Designing a minibinder against a DUF4351 domain-containing protein from Chromatiaceae

Target sequence: MTVEQAGIDKGAIIGEQRGEAKTLLRQLTRKFGPDCAERYRERVEAANIKQLDAWLDNILTAESPETVFH

Starting binder: SPSERRRQQLDLHIDYMQQMQDLVDEPKRRAARIGDDDALQRVADLKARFRSRSRRRLKKIFPGNVDEAYDRLVELLAD

Backbone model:
């Protein structure tokens, strides 16, 4: 298995960034509604894992979508 | 109310744990089936990162006995 093959399999299998982004969008939908998730979708899908991790922490206590993304 | 906020936080956290479990389950089965030890190690590393993030968040919801709470949630999700 080449490094590129393992990377492709790992990307499709693990998709760490995609999985965390999808989860954040699910949580935005549940907490603030689907319009919120759509408003922030592009930003969430482009974020790195460090940023997604911080936003997933913030949404637990956030009272508005804006406080999730500070 | 405070108890409704905690329930919401717990519901979000349970969903996070379920999504992360789903994310690793198929790659783990595939790597094991084909005997790909490097892939098994990468899955184990990913699971450790998810566990660390999950425990950190659970501490924010239940600042007391996080180890017991985490283990109980893992058991419930395995059912």
């Amino acid at each position: 298995m080449t490094v590129e093959q393992a990377g492709i399999d790992k990307g499709a299998i693990i998709g760490e960034q995609r999985g965390e982004a999808k989860t954040l969008l699910r949580q935005l939908t549940r907490k603030f509604g689907p319009d919120c998730a759509e408003r922030y979708r592009e930003r969430v899908e482009a974020a790195n894992i460090k940023q997604l991790d911080a936003w997933l922490d913030n949404i637990l206590t956030a009272e508005s979508p804006e406080t999730v993304f500070h | 109310s405070p108890s409704e906020r905690r329930r919401q936080q717990l519901d979000l956290h349970i969903d996070y744990m379920q999504q992360m479990q789903d994310l690793v389950d198929e790659p783990k089965r595939r790597a094991a089936r084909i005997g790909d030890d490097d892939a098994l190690q990468r899955v184990a590393d990913l699971k450790a990162r998810f566990r660390s993030r999950s425990r950190r968040r659970l501490k924010k919801i239940f600042p007391g006995n996080v180890d017991e709470a985490y283990d109980r949630l893992v058991e419930l999700l395995a059912d």

Every structure here is a computed model, and whether a mutation strengthens, weakens or preserves binding is a prediction, not a measurement.

What does Q9L/D15N/R30L do to the starting binder, our first template? All three sit in binder helix 1. Q9 hydrogen-bonds to the backbone of target L60, D15 forms salt bridges with target R26 and R30, and the binder's own R30 has no steady partner. The variant ranks far worse and is dropped. The pose shifts: L9 only grazes target L60, N15 merely rests against target R26, and L30 finds target I8. Losing the polar anchors is a likely cause, since leucine's side chain cannot hydrogen-bond and asparagine has no charge to offer arginine.

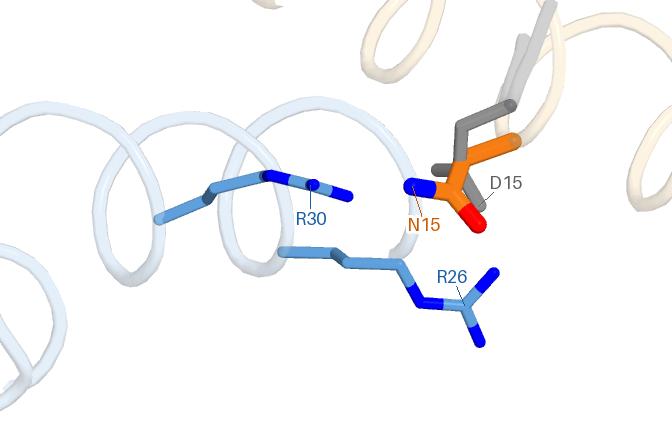
D15N beside target R26 and R30, with the old side chain gray, the new one orange and the target's residues blue. Each close-up shows one of several predicted models, with close polar atoms joined by dashes; the text goes by what most predictions agree on, which may be fewer bonds.

How about D11N/R42K/R56H? Binder D11, in helix 1, brushes target R30. In helix 2, R42 brushes target I14, and R56 makes salt bridges with target D53 and D57. This design ranks better and becomes the template. N11 remains peripheral, K42 lies against target I13, and H56 hydrogen-bonds to target D57. Elsewhere, binder M20 settles against target E20, while binder Y16 loses its hydrogen bond to that glutamate. Histidine may ease the crowding of positive charges on helix 2, but this round cannot apportion the credit.

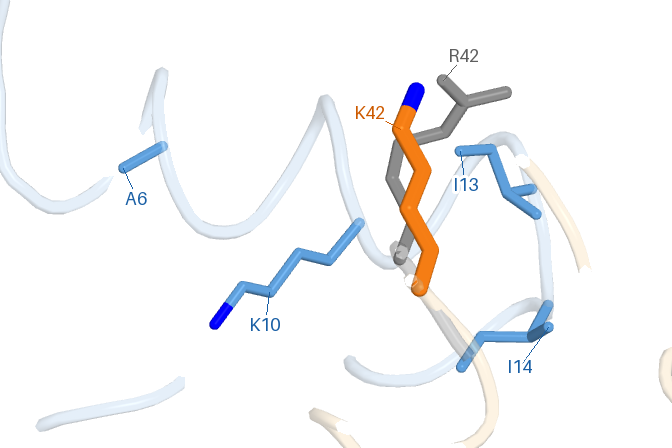
R42K, with target A6, K10, I13 and I14.

What happens with F50I/R57W, both in helix 2? Binder F50 packs against target E16, while R57 hydrogen-bonds to the backbone of target L56 and leans on target L60. The pair is expected to hurt badly, so the template stands. No reliable complex emerges, leaving no new contacts to read. Rigid tryptophan may be unable to copy arginine's reach to the backbone, and isoleucine may not fill the space of the phenylalanine ring.

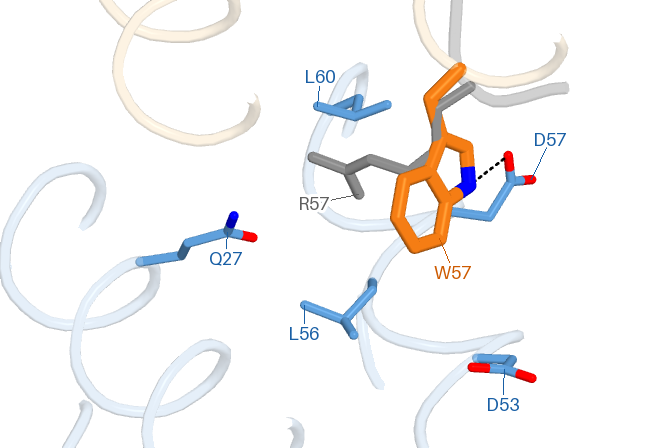
R57W, with target Q27, D53, L56, D57 and L60.

Suppose we make L23V/R49A instead? Binder L23, in helix 1, lies over target G19, and R49, in helix 2, forms salt bridges with target E16, E20 and D53. The result ranks far worse and is set aside. The binder cannot be placed with confidence. Alanine leaves that acidic cluster without its positive partner, and the shorter valine may not reach a glycine, which has no side chain to meet it halfway.

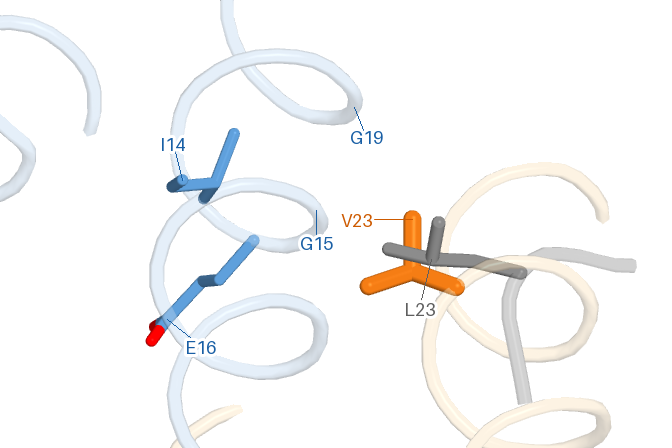
L23V, with target I14, G15, E16 and G19.

And L23A/R53L? Binder L23 again starts on target G19. In helix 2, R53 pairs with target D53 and D57 and also hydrogen-bonds to the backbone of target D53. These mutations are expected to hurt a great deal, and neither is kept. Again the model finds no convincing arrangement. Leucine can replace none of the arginine's polar bonds, and alanine probably leaves a gap above the glycine. Either could be responsible.

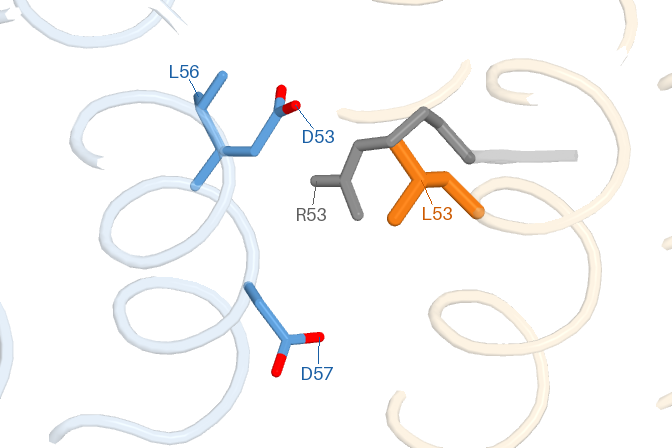
R53L, with target D53, L56 and D57.

Where does R57E/K60R take us? Binder R57 holds the backbone of target L56 and touches target L60, while K60, a turn further along helix 2, rests on target D57. The design ranks far below the template, which we retain. R60 gains hydrogen bonds to target T61 and the backbone of target D57. However, E57 puts a negative charge next to that same aspartate, and binder H56 loses its bond to it. Repulsion plausibly outweighs whatever the new arginine adds.

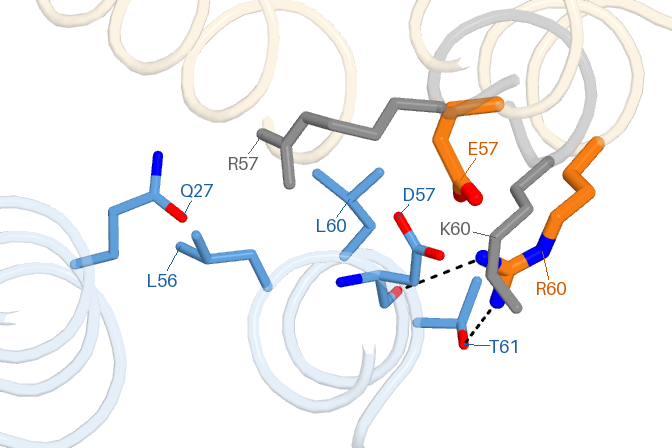
R57E and K60R, with target Q27, L56, D57, L60 and T61.

What do you predict for R49K/K60I? Binder R49 bridges to target E16, E20 and D53, and K60 lies against target D57. This pair is expected to help, and it joins the template. K49 preserves all those salt bridges, while I60 packs against both D57 and L60 of the target. The lysine at binder position 60 was making no steady salt bridge, so a hydrophobic side chain that reaches the target's leucine may use the site better, although the mutations are not tested separately.

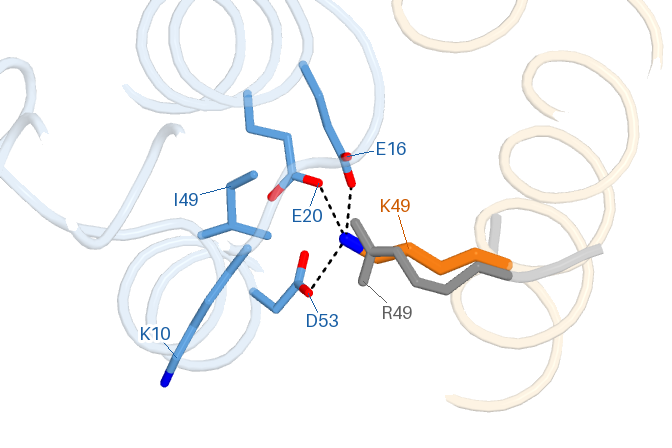
R49K, with target K10, E16, E20, I49 and D53.

How does Q19T/R53N compare? Binder Q19, in helix 1, packs against target T23 and R26, and R53 engages target D53 and D57. It ranks far worse, and both mutations are discarded. T19 hydrogen-bonds to target R26, but N53 hardly reaches target E20 and D53. Binder R57 switches from the backbone of target L56 to target D53, and binder K49 loses target E20. A short, neutral residue at binder position 53 seems to unsettle the surrounding charge network.

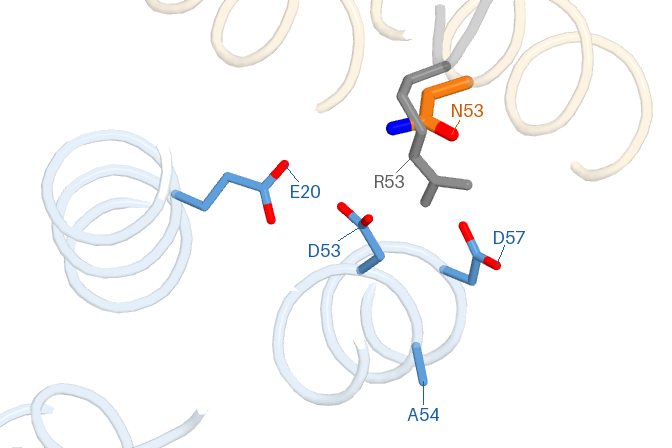
R53N, with target E20, D53, A54 and D57.

Now, what of L46I/R53H/R57H, all in helix 2? Binder L46 rests on target E16, R53 pairs with target D53 and D57, and R57 contacts target L56 and L60. The combination is expected to hurt, and the template is unchanged. I46 touches target A12 instead, and H53 lies on target D53 without salt bridges. H57 hydrogen-bonds to target D57 and stays against target L60, but the backbone bond is gone. Histidine, shorter and mostly uncharged, probably does only part of each arginine's job.

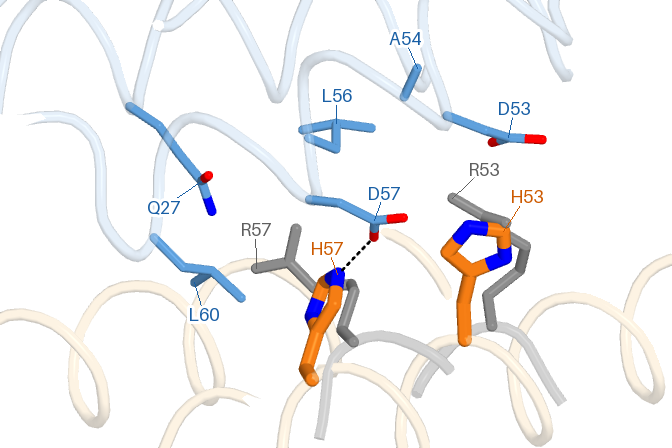
R57H and R53H, with target Q27, D53, A54, L56, D57 and L60.

Which way does N11A/Q19I go? Binder N11 is only just in touch with target R30, and Q19 sits against target T23 and R26. The variant ranks worse and is not adopted. A11 and I19 keep the same partners, and binder Y16 even gains contact with target T23, so the contacts do not explain the decline. Perhaps a branched, nonpolar side chain suits these polar neighbors less well than flexible glutamine.

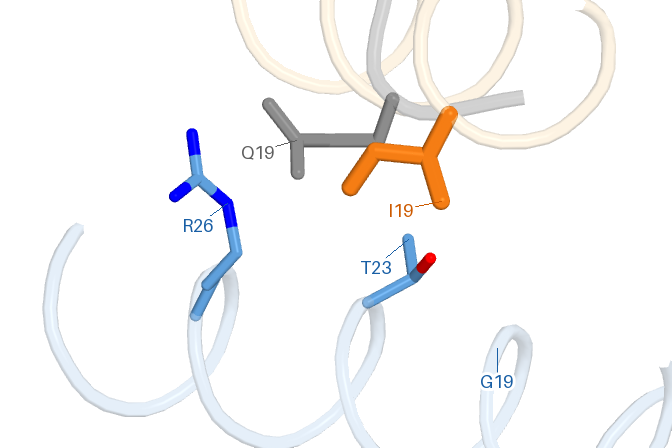
Q19I, with target G19, T23 and R26.

What if the pairing is Q19I/R57Q? Binder Q19 starts against target T23 and R26, and R57 against target L60 and the backbone of target L56. This one ranks far worse, so we stay with the template. No dependable pose is found. Since Q19I still allowed a pose in the previous round, suspicion falls on binder position 57, where glutamine lacks arginine's length and charge.

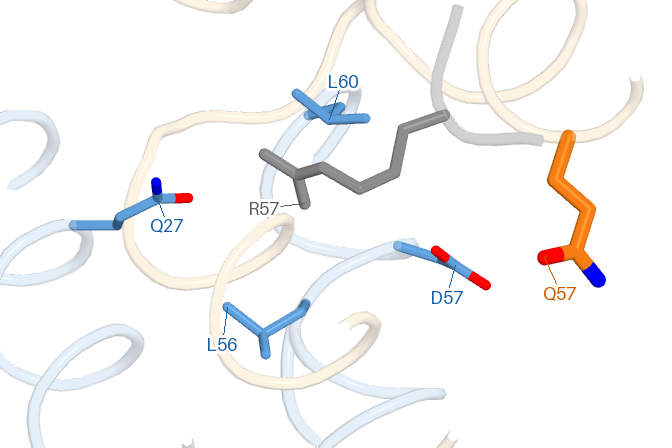
R57Q, with the variant laid onto the earlier design's pose, beside target Q27, L56, D57 and L60.

And how about Q19I/K42R? Binder Q19 has its usual partners, target T23 and R26, while K42 no longer holds any steady contact in this template. The pair is expected to hurt and is left behind. R42 finds no lasting partner either. I19 keeps the glutamine's contacts, and binder Y16 takes over from binder M20 against target T23. With so little happening at binder position 42, the isoleucine is the likelier cause.

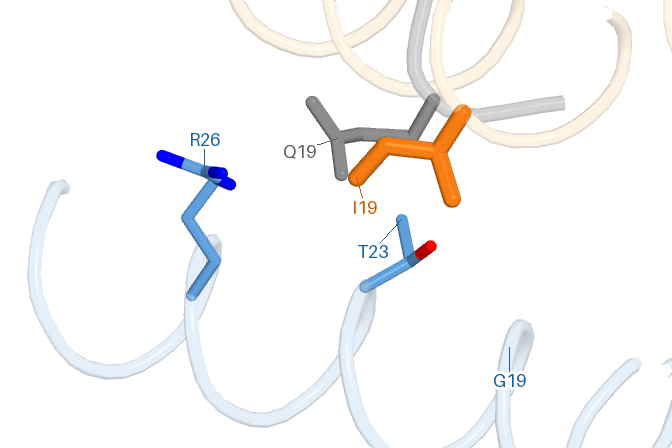
Q19I, with target G19, T23 and R26.

What should we expect from Q19I/H56R? Besides binder Q19 on target T23 and R26, this changes H56, which hydrogen-bonds to target D57. The design ranks far worse, and the template holds. R56 makes a salt bridge with target D57 and I19 adds target K22, but binder Y16, M20 and L23 lose their contacts with target L56, T23 and G19, respectively. The drop exceeds those with N11A or K42R as the partner mutation, suggesting that histidine suits binder position 56 better than arginine, salt bridge notwithstanding.

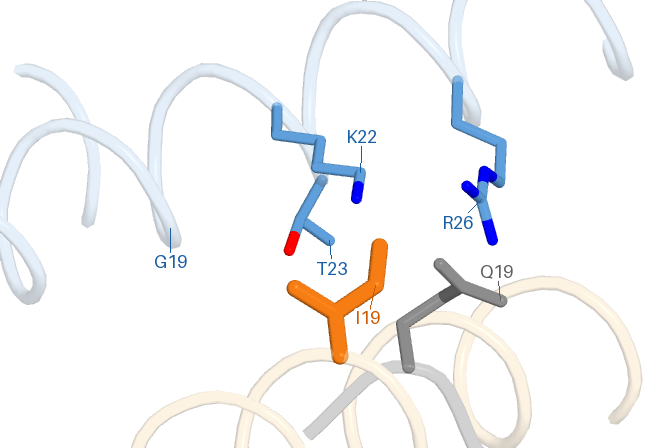
Q19I, with target G19, K22, T23 and R26.

What does K42A/K49R change? Binder K42 has no steady partner, and K49 bridges to target E16, E20 and D53. The variant ranks about the same, and we keep the template. A42 makes no lasting contact, while R49 pairs with target E16 and D53 but not E20. Either positive residue seems to serve at binder position 49, which points to K60I as the more likely source of the earlier gain.

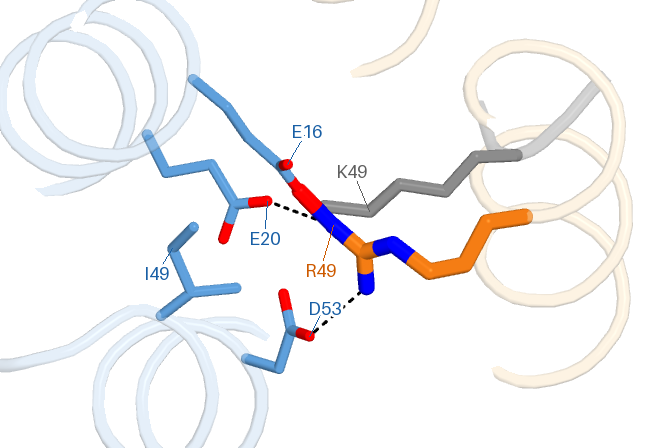
K49R, with target E16, E20, I49 and D53.

How does helix 1 respond to L12I/Q19A/L23F? Binder L12 packs against target Q27 and L60, and its backbone hydrogen-bonds to that glutamine. Q19 touches target T23 and R26, and L23 covers target G19. These mutations are expected to hurt and are not carried forward. I12 keeps its contacts and adds target K31, but A19 loses target R26, and F23 moves over to target G15 and E16. Alanine may be too short for its site, and phenylalanine too bulky to lie where leucine did.

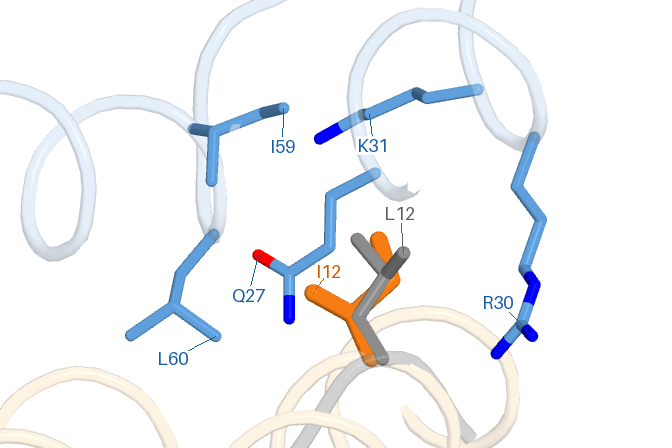
L12I, with target Q27, R30, K31, I59 and L60.

What about L12F/Y16F/I60F? Binder L12 contacts target Q27 and L60, Y16 rests on target L56, and I60 lies against target D57 and L60. The design ranks far worse and is dropped. It yields no trustworthy pose. Large rings at binder positions 12 and 60 might crowd target L60, though the loss of the tyrosine hydroxyl cannot be ruled out.

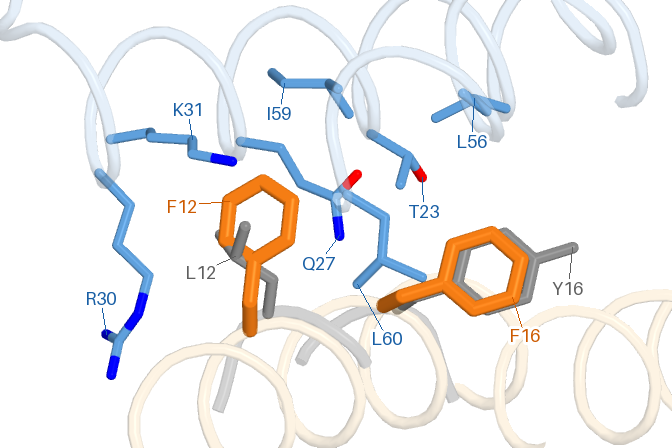
L12F and Y16F, with target T23, Q27, R30, K31, L56, I59 and L60.

The best design overall therefore carries D11N/R42K/R49K/R56H/K60I. It ranks far better than the start, and its interface is predicted with confidence.

Final binder: SPSERRRQQLNLHIDYMQQMQDLVDEPKRRAARIGDDDALQKVADLKAKFRSRSRHRLKIIFPGNVDEAYDRLVELLAD

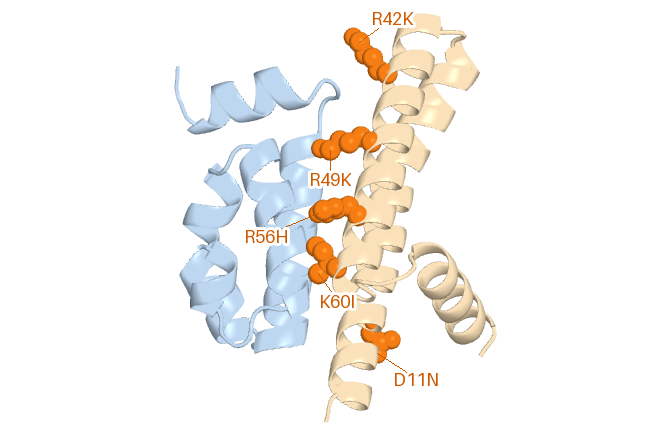
The whole final complex, with the target pale blue, the binder pale orange and the side chains that differ from the start as orange spheres.

So what does this target want? Every mutation came with others, so the lessons for single positions are inferences. Against the acidic stretch of target E16, E20, D53 and D57, the predictions favor lysine or arginine at binder position 49, arginine at 53 and 57, and histidine at 56. Around target L56 and L60, they favor binder L12, Y16 and I60, with Q9 bonding to the target backbone. Along helix 1, they favor an acid at 15 for target R26 and R30, glutamine at 19 against target T23 and R26, and leucine at 23 over target G19. Binder position 42 appears to matter little.

The predictions argue against an acid facing target D57, against removing the positive charge at binder positions 49, 53 or 57, against isoleucine at 19, and against crowding target L60 with aromatic rings.